Designing a minibinder against an alpha/beta hydrolase

The target is an alpha/beta hydrolase from Gammaproteobacteria, possibly a single domain of it: MKTRPTRAIFIHGNRGANADFGCFPYIDNLIRAFGIEIIRVNFPDPIRGRMKYWMPFLESLQPNENTLIVGHSSGTSAALRYAETNKIYGSLLISAQSDDCGLEFERFSGFYESPFNWQQIKNNQNWIVQVHSSDDPYIPVTSATNLSNQLSSTLILTNQHGHFTEFDFATDSIPRLQEILTDKLKVESNECGC

The starting binder is an 82-residue miniprotein: MTLEDFEKQLDYFVENREILGFSSEDVAEGMVDTLDDFVEDIGIDELVRFMIRYIERRGDEELEKALEEALEEFLEERRRRQ

In silico complex, binder last:
Amino acid sequence: MKTRPTRAIFIHGNRGANADFGCFPYIDNLIRAFGIEIIRVNFPDPIRGRMKYWMPFLESLQPNENTLIVGHSSGTSAALRYAETNKIYGSLLISAQSDDCGLEFERFSGFYESPFNWQQIKNNQNWIVQVHSSDDPYIPVTSATNLSNQLSSTLILTNQHGHFTEFDFATDSIPRLQEILTDKLKVESNECGC
Amino acid sequence: MTLEDFEKQLDYFVENREILGFSSEDVAEGMVDTLDDFVEDIGIDELVRFMIRYIERRGDEELEKALEEALEEFLEERRRRQ
């Protein structure tokens, strides 16, 4: 019997982002409706988002096989690195980033100095959902589709959300996300064995 | 970005050291990395003076020594680049 995750940990991006950035409040609201505890806190070193500070912090929150990880941008890189060696429930990856995008600012973060072990990342969780906007100015949609193939993820494409940095909870939505999360977060009922 | 913002980032490393499993050297490295992030907005001399007063107020001799070493290395490297 598969169980529902008990916690969701949010990992924001670098460049001065925080736990309230972008579409995180919207996603929090969707996940909270399932009775899941939300850990949405600011990570240290938020300007550069260096792996040497982000991974120990993430480890200190003790994600496990009952933890959903929600990442944005470079926060998705931390989620991927964690899942290389640790079991989690699943991942929701917003504007997922698996390389430095040719930017010096990103190159020295530490996240991209070795290839990702895609097979281990997949083996260590039940599912991966990606959300990407085709108008993202930093991460081309072809990078998102290639990553989706590597991860065997469920990919939600939108076309007007950019890097998901400007997201108005009152008027914006991510089509299909609520429906997909309902499917991914529901627990199969035990059949009555009477 | 302001000195208030800078202080908040220093607090992050110092206050979370047990959670992060960081040695005094690790915390000092994080503080100097933070200083480097703010240099363009505030200026090196003001940041260094603020950081020294910050650490002196806390009375943590191991961290103060580690910070002095990390800061000296940073300033030396910065001079070589100029």

The site on the target is a loop from Asn42 to Arg50 and an adjoining helix bearing Lys52, Tyr53, Pro56, Phe57 and Ser60. The binder's first helix lies on the prolines and aromatic rings, while its second presents acidic side chains to Arg48, Arg50 and Lys52. All structures and binding outcomes here come from computation, not measurement. Each mutant is made from, and compared with, the best binder so far, called the baseline.

Is the binder predicted to bind worse after Gln9→Asn, Tyr12→Leu and Leu20→Met?

Result: No, it is predicted to bind far better. Leu12 keeps the tyrosine's contacts with the target's Asn42 and Pro44 and adds Pro46. Met20 retains the target's Pro56 and Phe57 and also reaches Pro44 and Tyr53, whereas Asn9 only grazes the loop where glutamine rested on Pro46. Broader nonpolar packing plausibly explains the gain, though no single replacement can be credited. All three enter the baseline.

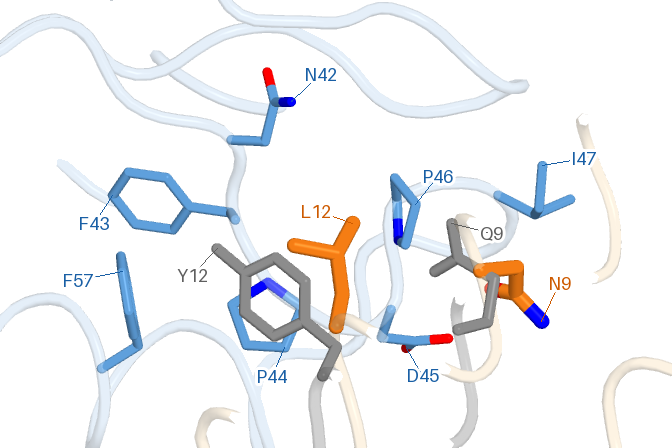
Tyr12→Leu and Gln9→Asn beside the target's Asn42 to Ile47 and Phe57, with old side chains gray, new ones orange and target residues blue. These views use one predicted model apiece and draw its polar contacts as dashes; the description keeps to bonds found in a majority of the models.

Say we engineer in Phe13→Leu, Asn16→Phe and Glu29→Tyr. Gain, loss, or no real change in predicted binding?

Result: A large loss, with no reliable placement of the binder. In the baseline, Phe13 lies against the target's Asp45 and Tyr53, Asn16 rests on its Phe57, and Glu29 forms a salt bridge with its Lys52. The mutant removes a ring, adds bulk and drops a charge all at once, so the cause is unresolved. The baseline stays.

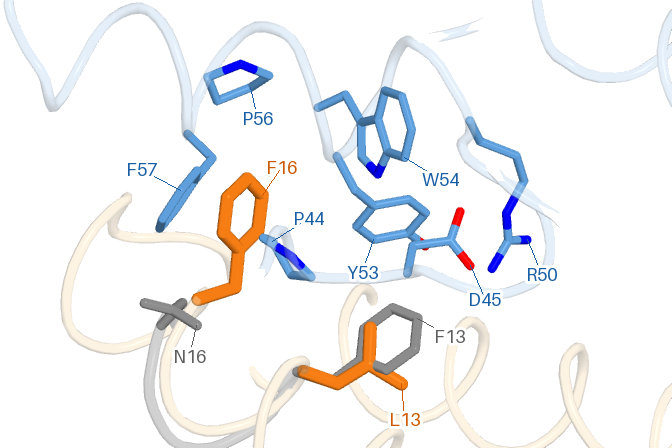
Phe13→Leu and Asn16→Phe, overlaid on the baseline pose near the target's Asp45, Tyr53 and Phe57.

What happens to predicted binding if we go with Phe13→Met, Glu29→Pro and Asp37→Glu?

Result: It gets much weaker, and the docking becomes uncertain. The Phe13 ring and Glu29 charge are gone again, and proline may distort the second helix. Glutamate also lengthens position 37, where aspartate touches the target's Ile47 and pairs with its Arg48. Any of these could contribute, and none is kept.

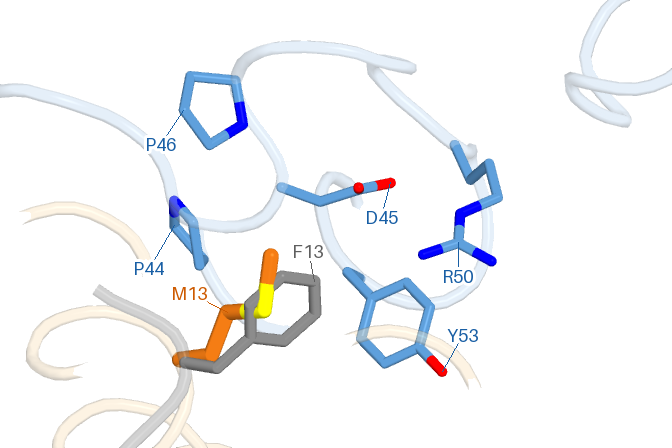
Phe13→Met, overlaid on the baseline pose near the target's Asp45 and Tyr53.

What are Met1→Tyr, Asn9→Leu and Phe38→Arg expected to do to the interaction?

Result: They loosen it greatly, leaving no dependable model of the complex. The binder's Met1 and Asn9 only brush the target loop, but Phe38 packs against the target's Ile47. Arginine there would put a positive charge by a greasy side chain and near the target's arginines, a plausible but untested culprit. The baseline stands.

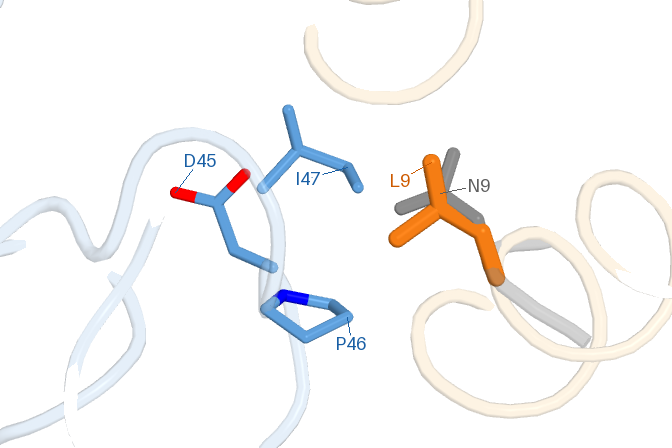
Asn9→Leu, overlaid on the baseline pose beside the target's Asp45, Pro46 and Ile47.

Does Ile19→Gly do anything to predicted binding?

Result: Yes, it weakens it sharply. Isoleucine packs against the target's Ser60, while glycine scarcely reaches Ser60 or Pro56. The binder's Phe22 and Asp26 also lose hold of the target's Lys52. Glycine has no side chain and favors helices poorly, so this end of the first helix probably loses both packing and stability. Ile19 stays.

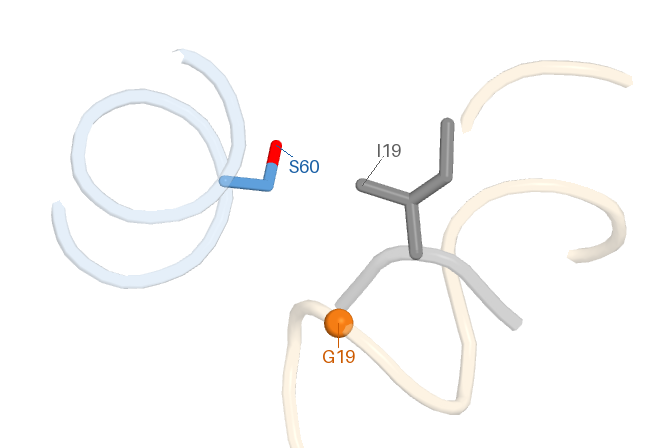
Ile19→Gly next to the target's Ser60.

Is the binder modelled to bind worse after Leu12→Ile?

Result: Yes, far worse. Isoleucine still meets the target's Asn42 and Pro44 but trades Pro46 for Phe43, and the binder's Met20 slips off the target's Tyr53. The two side chains are equally large and similarly greasy, so shape is the likely issue: isoleucine branches closer to the backbone. Leu12 is retained.

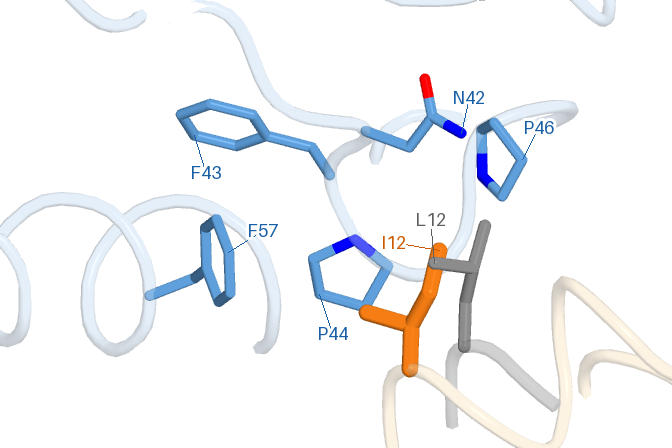
Leu12→Ile among the target's Asn42, Phe43, Pro44 and Pro46.

Say we introduce Phe13→Tyr, Glu29→Arg and Asp36→Gly. Is the prediction a gain, a loss, or no real change?

Result: A large loss, with no convincing bound arrangement. Arg29 puts a positive charge where glutamate pairs with the target's Lys52. Gly36 gives up only a faint contact with the target's Arg48 but may soften the helix, and Tyr13 adds a hydroxyl to an interface ring. These effects cannot be separated here, and the mutant is dropped.

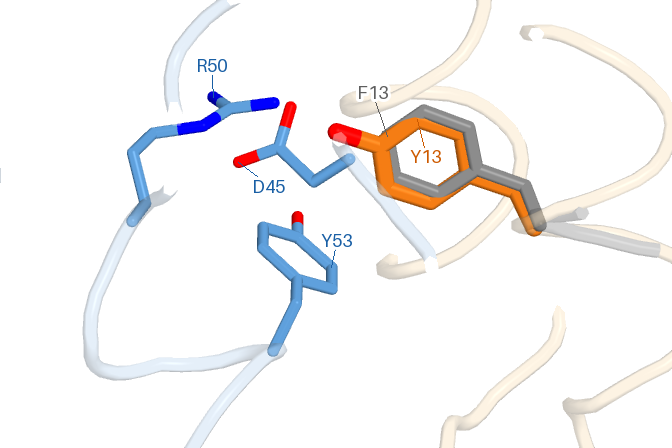
Phe13→Tyr, overlaid on the baseline pose by the target's Asp45, Arg50 and Tyr53.

What happens to modelled binding with Phe13→Asp, Asn16→Phe and Asp36→Thr?

Result: It gets much weaker, and the binder finds no trustworthy position. Asp13 would replace ring packing with a negative charge beside the target's Asp45, which should repel it. Phe16 may also crowd the target's Phe57, and Thr36 removes a charge near its Arg48. The baseline is unchanged.

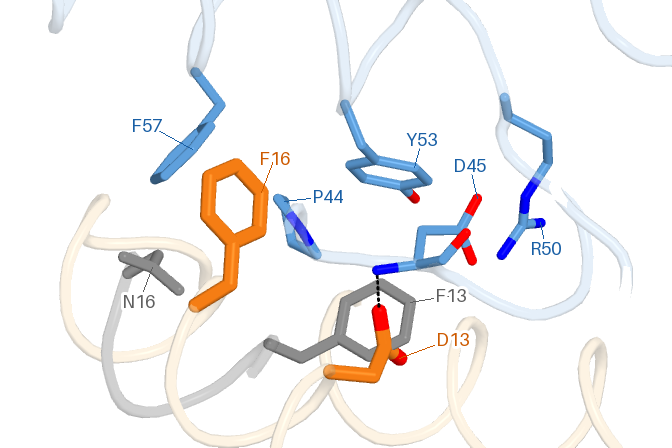
Phe13→Asp and Asn16→Phe with the target's Asp45, Tyr53 and Phe57.

What does Asp33→Glu do to the predicted interaction?

Result: It loosens it. Glutamate preserves the salt bridge to the target's Arg50, but aspartate's backbone hydrogen bond with Arg48 disappears. With the charge unchanged, the extra length seems to fit less well against this loop. Asp33 stays.

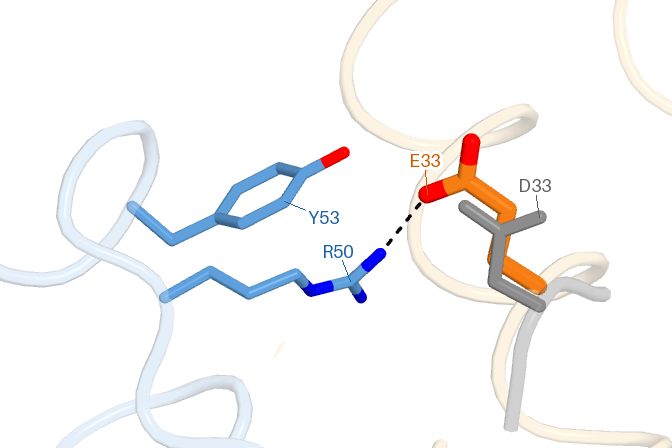
Asp33→Glu beside the target's Arg50 and Tyr53.

Do Leu12→Met, Asp33→Glu and Asp37→Val do anything to computed binding?

Result: Yes, they weaken it greatly. Met12, like isoleucine, exchanges the target's Pro46 for Phe43, and Glu33 again lacks the hydrogen bond to its Arg48. Val37 packs on the target's Ile47, Arg48 and Phe105 but cannot form a salt bridge with Arg48. The new nonpolar contact apparently does not cover the combined cost, and nothing carries forward.

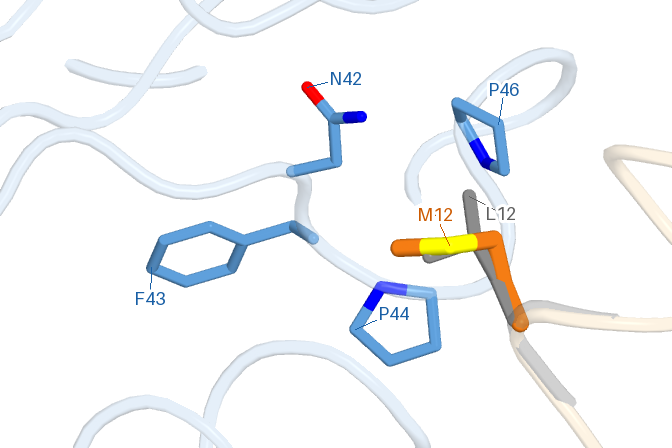
Leu12→Met among the target's Asn42, Phe43, Pro44 and Pro46.

Is the binder expected to bind worse after Phe13→Tyr alone?

Result: Yes, far worse. Tyrosine still packs against the target's Asp45 and Tyr53 and even adds a hydrogen bond to Asp45, while the binder's Gly30 loses a backbone hydrogen bond with the target's Arg50. These contacts do not explain so large a drop, though the hydroxyl may be costly to bury. Phe13 remains.

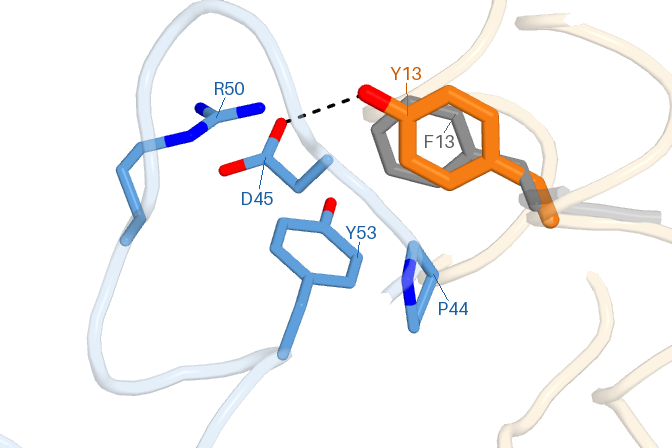
Phe13→Tyr with the target's Pro44, Asp45, Arg50 and Tyr53.

Say we engineer in Phe13→Gln. Gain, loss, or no real change in predicted binding?

Result: A large loss, and the complex can no longer be modelled with confidence. Glutamine is flexible and polar, with no ring to lay against the target's Tyr53. Together with the tyrosine mutant, this suggests that the position needs a wholly nonpolar side chain of phenylalanine's shape. The baseline holds.

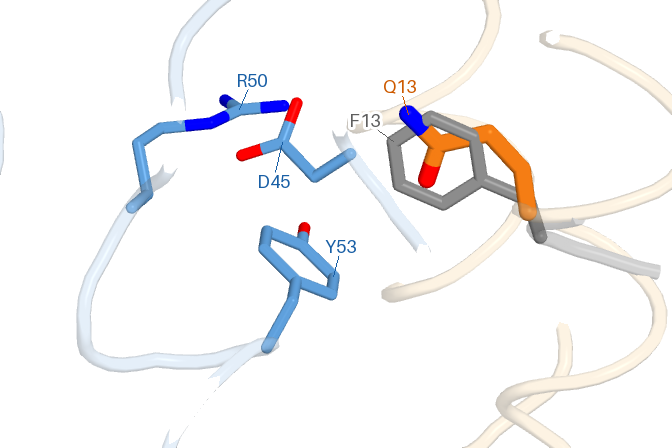
Phe13→Gln, overlaid on the baseline pose near the target's Asp45, Arg50 and Tyr53.

What happens to predicted binding if we go with Lys8→Tyr?

Result: It improves. Lysine has no lasting contact, whereas tyrosine hydrogen bonds to the target's Asn42. The binder's Met1, Asn9 and Phe13 also settle onto the target's Ile47, Pro46 and Pro44, respectively, although Phe22 and Asp26 leave its Lys52. Similar shifts accompany the unfavorable Leu12→Ile, so the new bond at the edge of the site is the likelier benefit. Tyr8 joins the baseline.

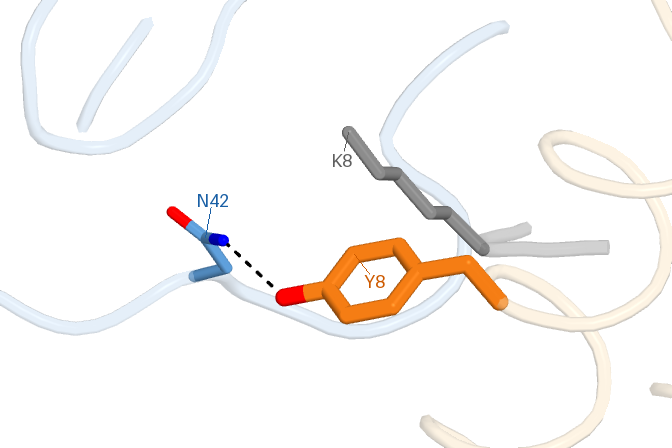
Lys8→Tyr beside the target's Asn42.

What is Arg49→Glu predicted to do to the interaction?

Result: Nothing notable; the interaction holds. This position on the binder's third helix makes no steady target contact with either side chain, which probably explains why reversing its charge matters so little. The baseline keeps arginine.

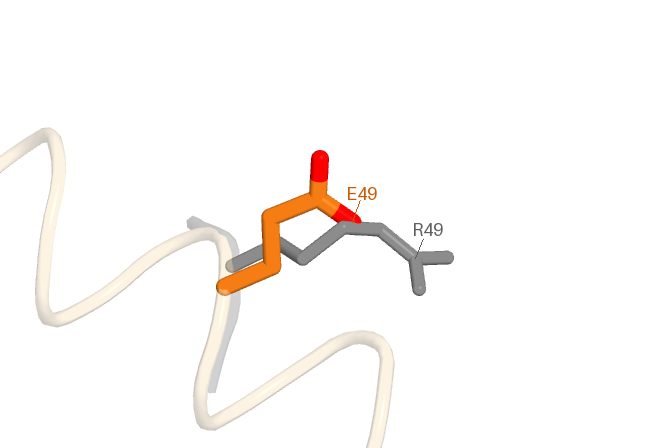
Arg49→Glu, with no target residue close enough to draw.

Does Asn16→Glu do anything to modelled binding?

Result: Yes, it weakens it severely, leaving the binder's placement in doubt. The small, neutral asparagine rests on the target's Phe57. A longer, charged side chain is probably hard to accommodate against that ring, and bulk may likewise have hurt the Phe16 mutants. Asn16 stays.

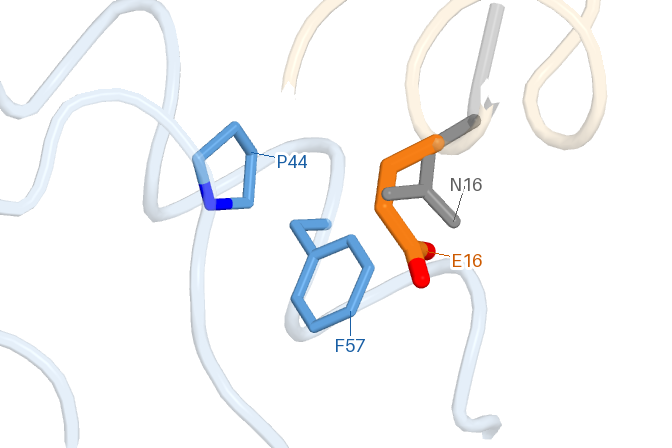
Asn16→Glu, overlaid on the baseline pose near the target's Pro44 and Phe57.

Is the binder predicted to bind worse after Ile19→Leu, Gly30→Ala and Met51→Ala?

Result: No, it is predicted to bind better. Leu19 keeps the target's Ser60 but gives up the contact isoleucine has with Phe57 in this baseline. Ala30 retains a backbone hydrogen bond to the target's Tyr53 and now packs against it too. Position 51 stays clear of the target. Added packing and greater helix stability are plausible reasons, though the replacements are not tested separately. All three are kept.

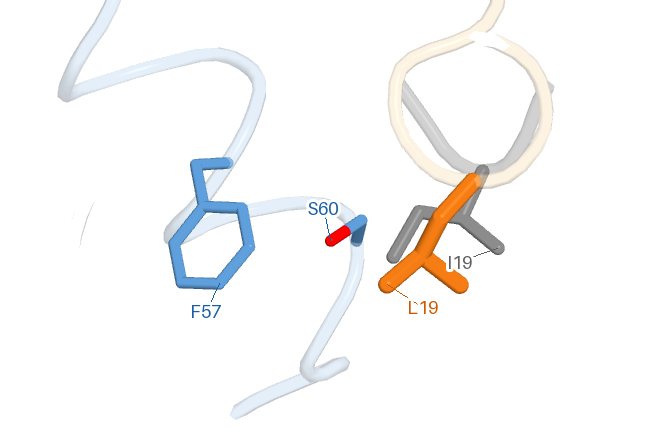
Ile19→Leu beside the target's Phe57 and Ser60.

This last mutant is the best overall, with a confidently modelled interface and far better predicted binding than the start. It carries Lys8→Tyr, Gln9→Asn, Tyr12→Leu, Ile19→Leu, Leu20→Met, Gly30→Ala and Met51→Ala: MTLEDFEYNLDLFVENRELMGFSSEDVAEAMVDTLDDFVEDIGIDELVRFAIRYIERRGDEELEKALEEALEEFLEERRRRQ

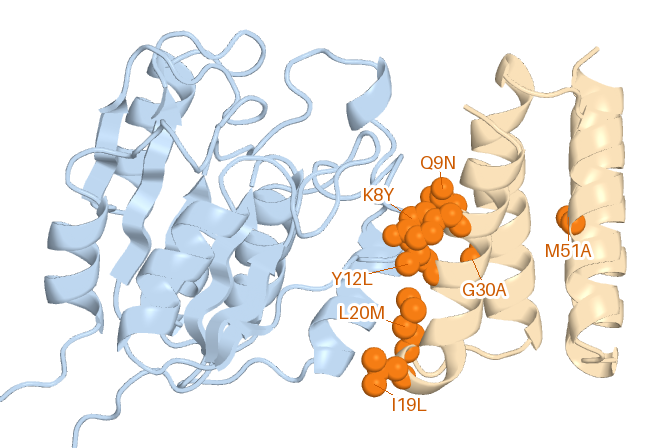
The final complex, with the target pale blue, the binder pale orange and side chains that differ from the start as orange spheres.

So what does this target want from a binder? The predictions favor closely fitted nonpolar side chains on the first helix: Leu12 on the target's Pro44 and Pro46, Phe13 on its Pro44, Asp45 and Tyr53, and Met20 across its Pro44, Tyr53 and Phe57. Around these, they favor Tyr8 bonding to the target's Asn42, a small neutral Asn16 at its Phe57, and an aliphatic residue at 19 against its Ser60.

On the second helix, the favored design sets the acidic Glu29, Asp33 and Asp37 against the target's Lys52, Arg50 and Arg48, with Ala30 on its Tyr53 and Phe38 on its Ile47. Of these, only position 33 is tested alone, and the shorter acid is preferred. The predictions argue against isoleucine at 12, polar groups at 13, glutamate at 16 and glycine at 19. Even conservative replacements in the middle of this site can be costly, while an idle position at its rim offers room for a predicted gain.